# Shaping a minibinder against a bacterial cytochrome c

Our target is a cytochrome c from a Flavobacteriales bacterium, possibly one domain of a larger protein. The site combines a helical stretch with neighboring loops, and we approach it with a 70-residue helical minibinder.

Target sequence: MSRPIIGITSLVLLAIACGSSDAPMGSGVDGGMSKGEQLYRMNCVLCHGGNGKLGFNGAKDLTASVLTKAEMTARVSEGKGAMQPFKNMLTGKEIDAVVDHVRALAKKK

Starting binder: SEEMREMMDRWEEFVETMYRLYKKNDKRGMRREIRKFKRFARAAKSPAARQMRRQYMKQVRMLEQMVDQQ

Predicted complex (target, then binder):
Amino acid sequence: MSRPIIGITSLVLLAIACGSSDAPMGSGVDGGMSKGEQLYRMNCVLCHGGNGKLGFNGAKDLTASVLTKAEMTARVSEGKGAMQPFKNMLTGKEIDAVVDHVRALAKKK
Amino acid sequence: SEEMREMMDRWEEFVETMYRLYKKNDKRGMRREIRKFKRFARAAKSPAARQMRRQYMKQVRMLEQMVDQQ
Repeated sequence: MSRPIIGITSLVLLAIACGSSDAPMGSGVDGGMSKGEQLYRMNCVLCHGGNGKLGFNGAKDLTASVLTKAEMTARVSEGKGAMQPFKNMLTGKEIDAVVDHVRALAKKK
Repeated sequence: SEEMREMMDRWEEFVETMYRLYKKNDKRGMRREIRKFKRFARAAKSPAARQMRRQYMKQVRMLEQMVDQQ
């Protein structure tokens, strides 16, 4: 019997909403856009939106994050809750680049 | 380059629209927006844009499954 476990089937939403199991788009910088921005826009926007505040599938508001850079890097690498781990999809340098972009979102005016 | 930026911009618009429709439980609208994004993405010409299309389309397929399972 499927009661409205739709909220509980967040595993499906997690897979859809918080990332892709595909190879990351990580080769080269495109026309002044940092690698971190490119990776963010490919892997994170579905859940976090372009400004980090969308909240799809329960995603946290990245502009309100209080995590240190090291904590944020670990969060992206290992995942948490609805957010899948990226350590098997992105290299450490790519994760660092994404984190730099995410931290820049918190600083925008 | 420019085509890649256009596709990423369109993806962001698409995602925001999908979230709004998802909150309203508007499955018909969600399917329509998916078709619109697919039509846009089919016009990708450069190798980089086509690679980006492939990666976004995997996410689109997951969204389609979500819509069909409501």

The binder's first and third helices face the target's Arg41, Met42, Val45 and Leu46, along with its loop residues Met33, Leu54 and Phe56. Each mutant carries swaps in the binder and is compared with the working design, the best so far. All structures and outcomes come from prediction, so real binding may differ.

## 1. R5Q and E12V

Binder Arg5 hydrogen-bonds to the backbone of target Asp30 and Gly31, while Glu12 forms a salt bridge with target Arg41 and rests against Val45.

Predicted affinity falls sharply, and we keep the starting design. The mutant cannot be placed reliably on the target. Losing polar anchors may be responsible, but we cannot separate the two swaps.

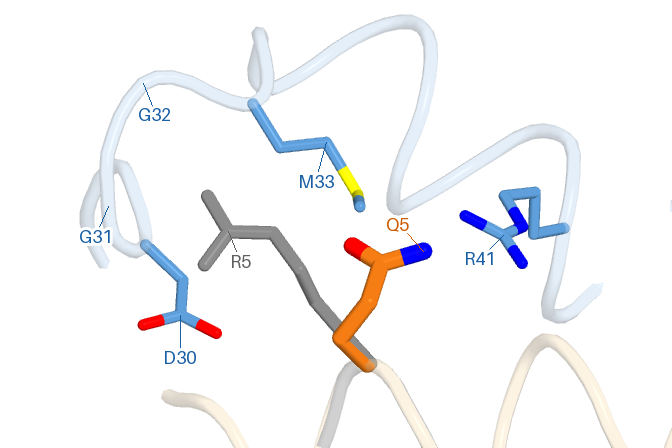
R5Q overlaid on the earlier pose near target Asp30 and Gly31, with the old side chain gray, the new one orange and target residues blue. Each close-up shows one of several predicted models, with close polar atoms joined by dashes; the description keeps to bonds found in a majority of the models.

## 2. M8F and M52V

Binder Met8 lies against target Met33 and Arg41, and Met52 against target Met25 and Met42.

Predicted binding is stronger, so this becomes the working design. Phe8 keeps the old contacts and adds target Gln38 and Met42, while Val52 retains only Met42. A broad, rigid ring plausibly fills this patch better than a flexible chain, though either swap could contribute.

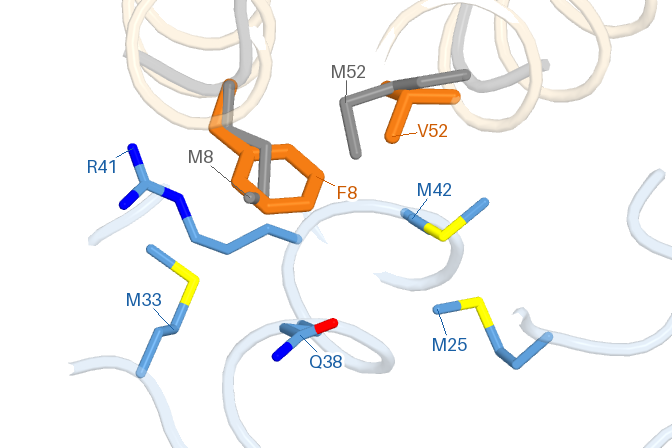
M8F and M52V beside target Met25, Met33, Gln38, Arg41 and Met42.

## 3. Y19H, Y22F and R31Y

Binder Tyr19 touches target Leu54 and Phe56, and Tyr22 touches target Leu13 and Phe56. Arg31, on the second helix, has no lasting partner on the target.

Predicted affinity rises, and we carry all three forward. His19 keeps both neighbors, Phe22 keeps Phe56, and Tyr31 stays clear. Smaller rings may sit more comfortably against this loop. Notice that the gain comes even as binder Glu12 loses its salt bridge.

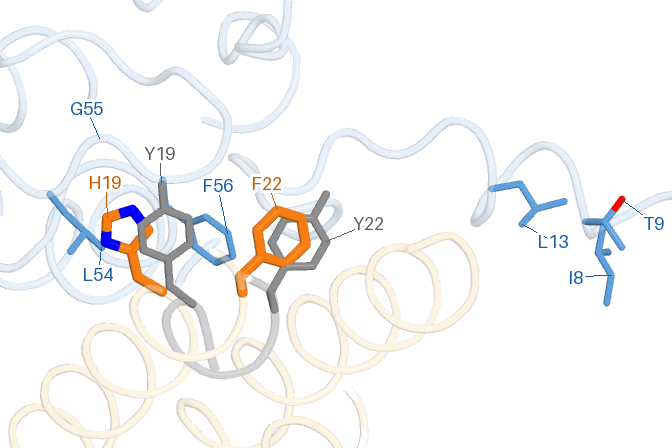
Y19H and Y22F near target Leu13, Leu54 and Phe56.

## 4. F22Y, V52W and Q65Y

Binder Phe22 meets target Phe56, Val52 meets target Met42, and Gln65 makes no persistent contact.

The combination is computed to be strongly unfavorable. Tyr22 still meets Phe56, and Tyr65 finds no partner. Trp52 adds target Gln38, but binder Phe8 loses Met42, suggesting that the bulky indole crowds a patch already occupied.

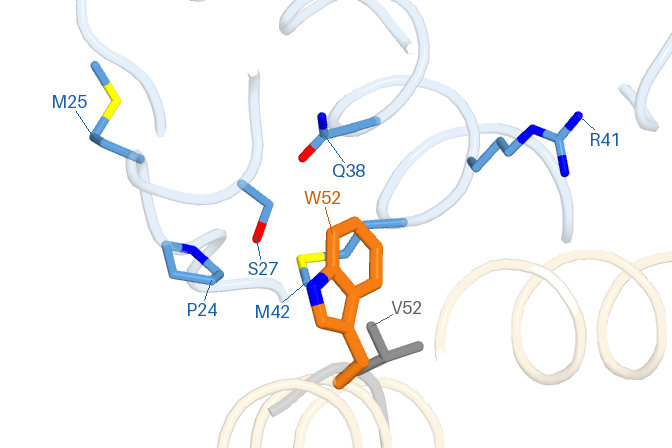
V52W beside target Gln38 and Met42.

## 5. F8A, Y56T and K58R

Binder Phe8 spans target Met33, Gln38, Arg41 and Met42. Tyr56 lies on target Met42 and hydrogen-bonds to the Arg41 backbone, while Lys58 pairs with target Asp22.

Predicted affinity is far lower. The binder shifts, Ala8 and Thr56 only graze Met42, and Arg58 turns up against target Met89. Removing both rings probably hollows out the middle of the interface.

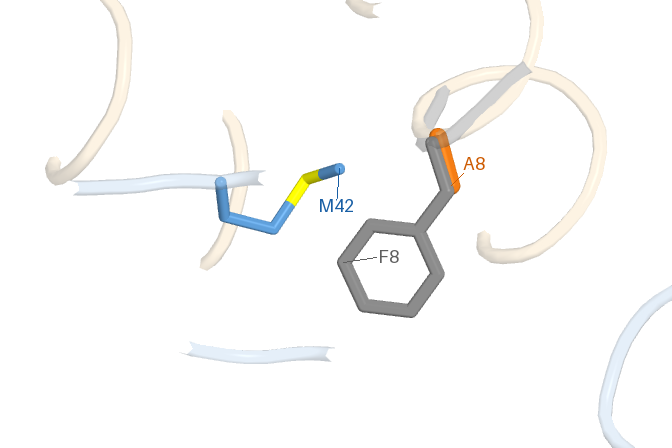
F8A near target Met42, with the old binder overlaid on the new pose.

## 6. E16W, H19N and Q51L

Binder Glu16 just brushes target Leu54, His19 contacts target Leu54 and Phe56, and Gln51 lies against target Met25.

Predicted binding is essentially unchanged, and the working design stands. Trp16 settles onto Leu54, and Asn19 and Leu51 keep their predecessors' neighbors, while binder Lys58 loses its salt bridge. Gains and losses may cancel, but a small polar residue seems tolerable at position 19.

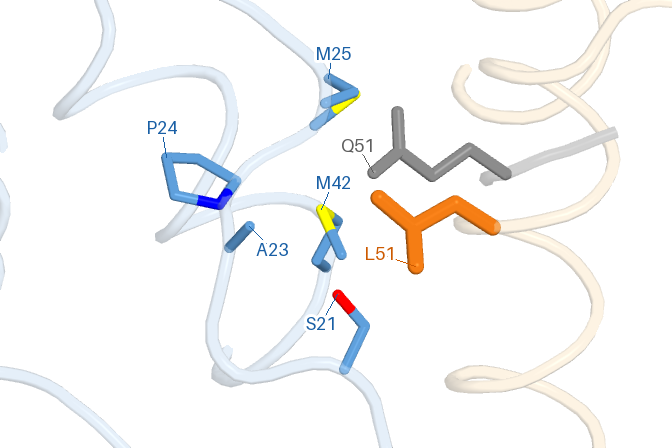
Q51L near target Met25 and Met42.

## 7. E12R, V15A and Q65N

At this point binder Glu12 touches target Val45 and Gly50, hydrogen-bonding to the Gly50 backbone. Val15 rests on target Leu46, and Gln65 remains unengaged.

Predicted affinity drops steeply. Arg12 keeps only Val45, Ala15 touches Val45 and Leu46, and Asn65 stays free. Binder Phe8 also loses target Gln38 and Met42. A positive charge near target Arg41 may unsettle the helix's position.

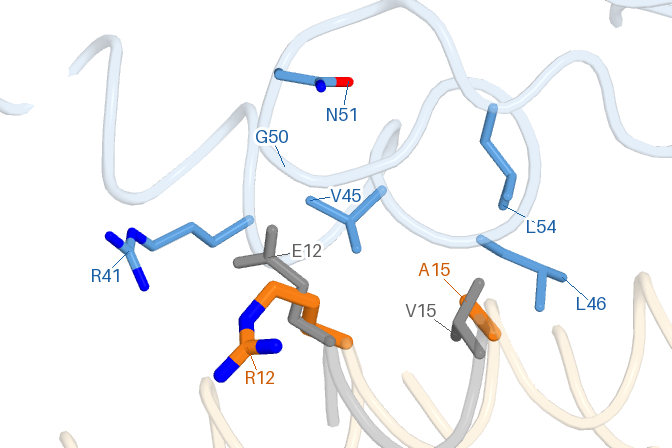
V15A and E12R near target Arg41, Val45, Leu46 and Gly50.

## 8. S1T and E12D

Binder Ser1 hydrogen-bonds to target Asp30, and Glu12 reaches target Val45 and Gly50.

These conservative swaps are computed to be highly unfavorable. The binder moves, and Thr1 hardly reaches Asp30. Asp12 forms a salt bridge with target Arg41 but loses Val45 and Gly50. It is one methylene shorter than glutamate, so reach may matter alongside charge.

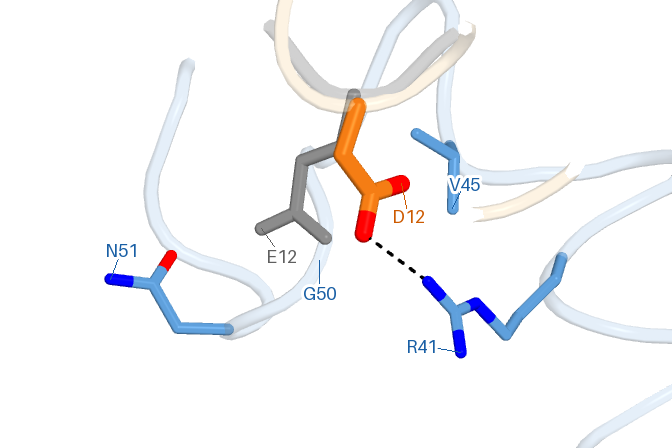
E12D near target Arg41, Val45 and Gly50.

## 9. R5D, N25R and Q55V

Binder Arg5 hydrogen-bonds to the target's Gly31 backbone, and Asn25 sits in a loop without a regular target partner. Gln55 touches target Met42 and hydrogen-bonds to Asn43.

Predicted affinity is higher, giving us a new working design. The binder repositions: Asp5 skims target Met33, Arg25 stays unengaged, and Val55 keeps Met42. Binder Glu12 now pairs with target Arg41 and touches Val45. Compact, nonpolar valine may suit Met42, but the contacts do not clearly explain the gain.

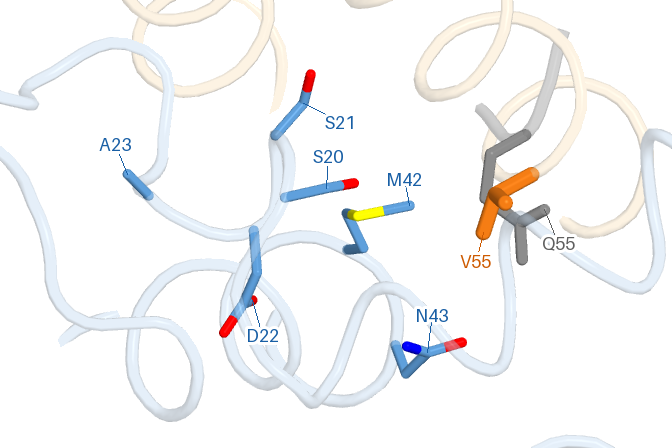
Q55V beside target Met42 and Asn43.

## 10. E12F, V15I and M66L

Binder Glu12 engages target Arg41 and Val45, Val15 meets target Leu46, and Met66 lies against target Phe56 and Asn57.

Predicted binding is much weaker, and no dependable binding arrangement emerges. Phenylalanine cannot replace the salt bridge, which is one plausible cause, although the other swaps could also disturb the fit.

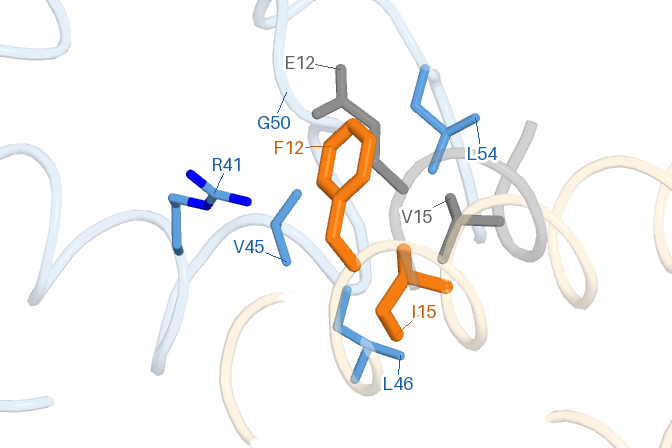
E12F and V15I near target Arg41, Val45 and Leu46.

## 11. F8M, H19Y and V55H

Binder Phe8 covers the target patch from Met33 to Met42, His19 touches target Leu54 and Phe56, and Val55 touches target Met42.

Predicted affinity falls a long way. Yet Met8 and Tyr19 retain the same neighbors, and His55 adds a hydrogen bond to target Asn43. The contacts alone cannot account for this, though the mutant undoes parts of two earlier gains.

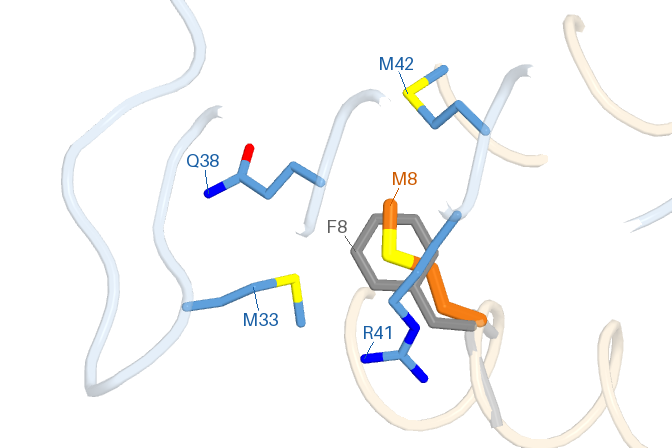
F8M among target Met33, Gln38, Arg41 and Met42, with the old binder overlaid on the new pose.

## 12. H19F and L63F

Binder His19 sits against target Leu54 and Phe56, and Leu63 spans target Leu46 and Phe56.

The pair is computed to be very unfavorable. Phe19 keeps its neighbors, but the binder shifts, Phe63 loses Leu46, and binder Met66 loses Phe56. Added bulk may crowd the space around the target's ring.

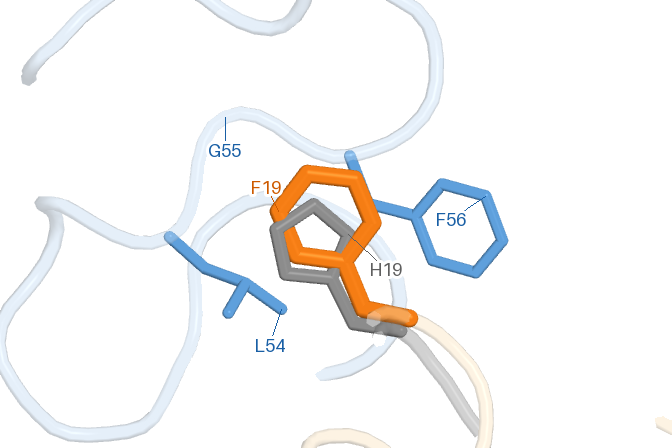
H19F beside target Leu54 and Phe56.

## 13. M4R, V15L and H19L

Binder Met4 lightly touches target Gln38, Val15 contacts target Leu46, and His19 contacts target Leu54 and Phe56.

Predicted affinity is much lower. Arg4 gains a salt bridge to target Asp30 and a hydrogen bond to Gln38, Leu15 adds target Val45, and Leu19 keeps its neighbors. However, the binder slides, pulling its Trp11 off Val45 and Leu46 and its Phe22 off Phe56. The new peripheral bonds apparently cannot compensate.

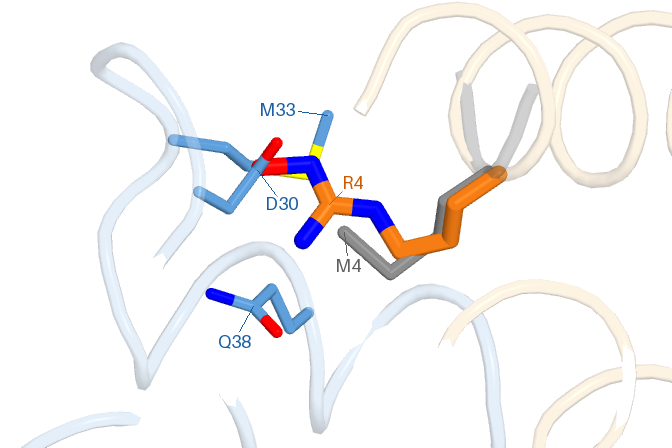
M4R near target Asp30 and Gln38, with the old binder overlaid on the new pose.

## 14. F8M, E12D and V55Q

Binder Phe8 lies across target Met33, Gln38, Arg41 and Met42. Glu12 engages target Arg41 and Val45, and Val55 rests on target Met42.

We see far weaker predicted binding. Met8 meets Arg41 through a backbone hydrogen bond instead of packing, Asp12 keeps the salt bridge but loses Val45, and Gln55 bonds to target Asn43. Polar bonds again seem a poor substitute for close packing.

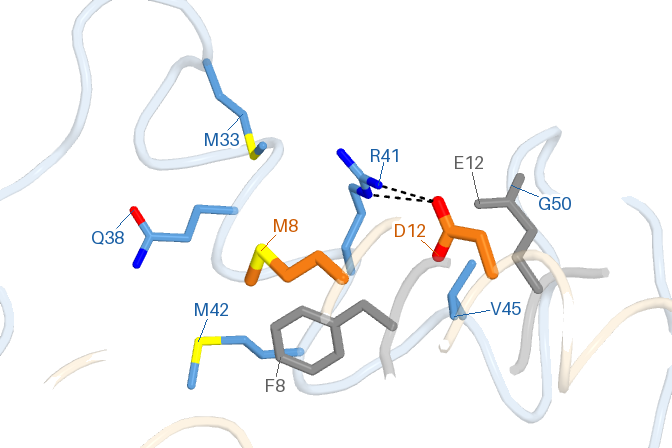
F8M and E12D near target Met33, Arg41, Met42 and Val45.

## 15. S1I, E12Y and V15M

Binder Ser1 now has no consistent contact. Glu12 holds target Arg41 and Val45, and Val15 touches target Leu46.

Predicted affinity plunges, and the mutant's placement is too uncertain to interpret. This resembles the valine and phenylalanine mutants at position 12, pointing toward the missing carboxylate.

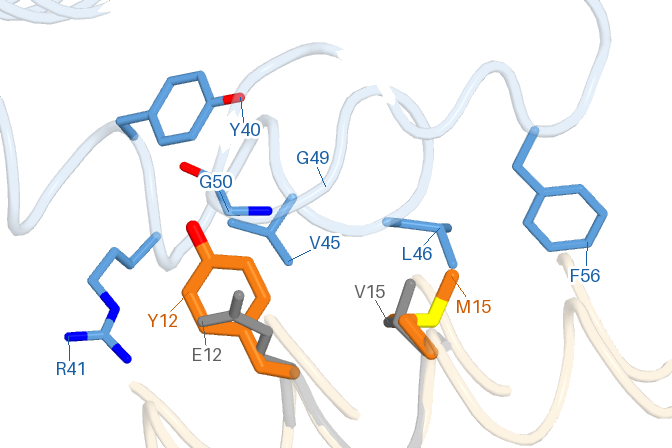
E12Y and V15M overlaid on the earlier pose near target Arg41, Val45 and Leu46.

## 16. D5N, E12K and V15A

Binder Asp5 grazes target Met33, Glu12 pairs with target Arg41 and touches Val45, and Val15 meets target Leu46.

Predicted affinity is lower. Asn5 still grazes Met33, Lys12 keeps Val45 without the salt bridge, and Ala15 touches Val45 and Leu46. The binder shifts, bringing its Phe14 onto Leu46 and its Met18 onto target Phe56, which may partly offset the charge reversal.

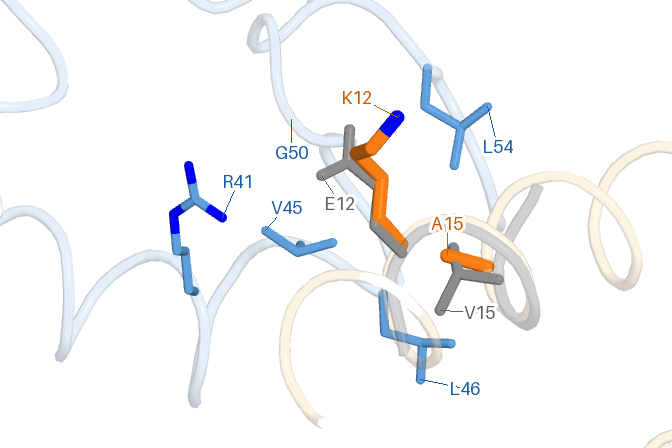
V15A and E12K near target Arg41, Val45 and Leu46.

## 17. E12M and Q51M

Binder Glu12 contacts target Arg41 and Val45, while Gln51 only skirts target Met42.

The swaps are computed to be severely unfavorable, leaving no trustworthy model of the complex. Methionine has roughly glutamate's reach without its charge, suggesting that length alone is insufficient.

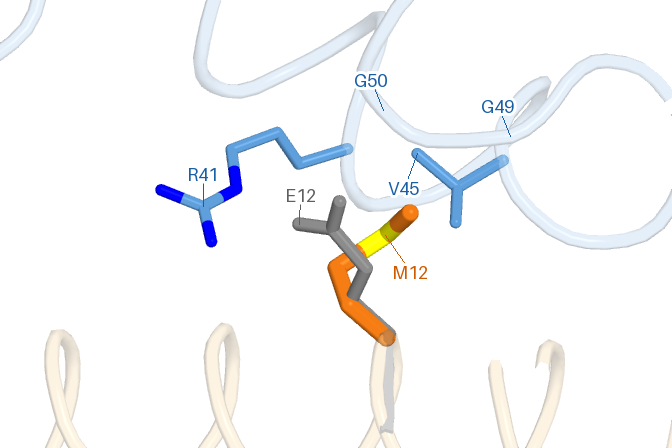
E12M overlaid on the earlier pose near target Arg41 and Val45.

## What this target wants

The best design is mutant 9, carrying R5D, M8F, Y19H, Y22F, N25R, R31Y, M52V and Q55V. Its interface is confidently modelled, and its predicted affinity is far higher than at the start.

Final binder: SEEMDEMFDRWEEFVETMHRLFKKRDKRGMYREIRKFKRFARAAKSPAARQVRRVYMKQVRMLEQMVDQQ

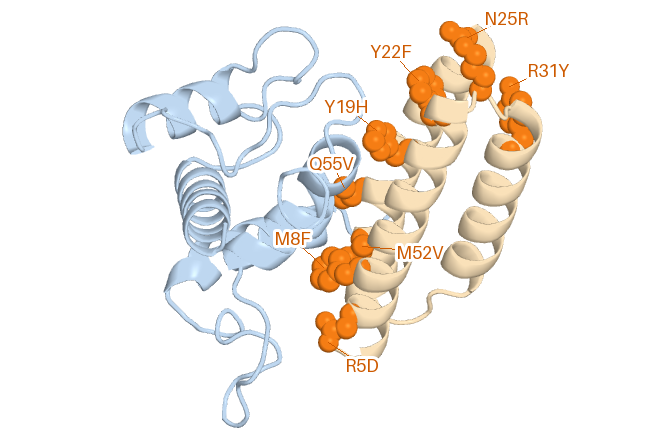
The final complex, with the target pale blue, the binder pale orange and side chains that differ from the start as orange spheres.

Because swaps always come in groups, our lessons about individual positions are inferences. The predictions favor covering target Met42 with binder Phe8, Tyr56 and compact valines at 52 and 55. Binder Tyr56 and Gln59 also hydrogen-bond to the target backbone there.

They favor acidic partners for target Arg41, supplied by binder Asp9 and Glu12. Glutamate appears to offer both the charge and the reach, since every mutant replacing it has weaker predicted binding.

Nonpolar binder residues complete the interface: Trp11, Val15 and Leu63 around target Val45 and Leu46, and Phe22 and Met66 against target Phe56. At binder position 19, a modest polar side chain such as histidine is favored.

Finally, the predictions argue against shrinking the rings at binder positions 8 and 56, adding bulk at 52 or 63, making 19 more hydrophobic, or trading central packing for hydrogen bonds at the rim.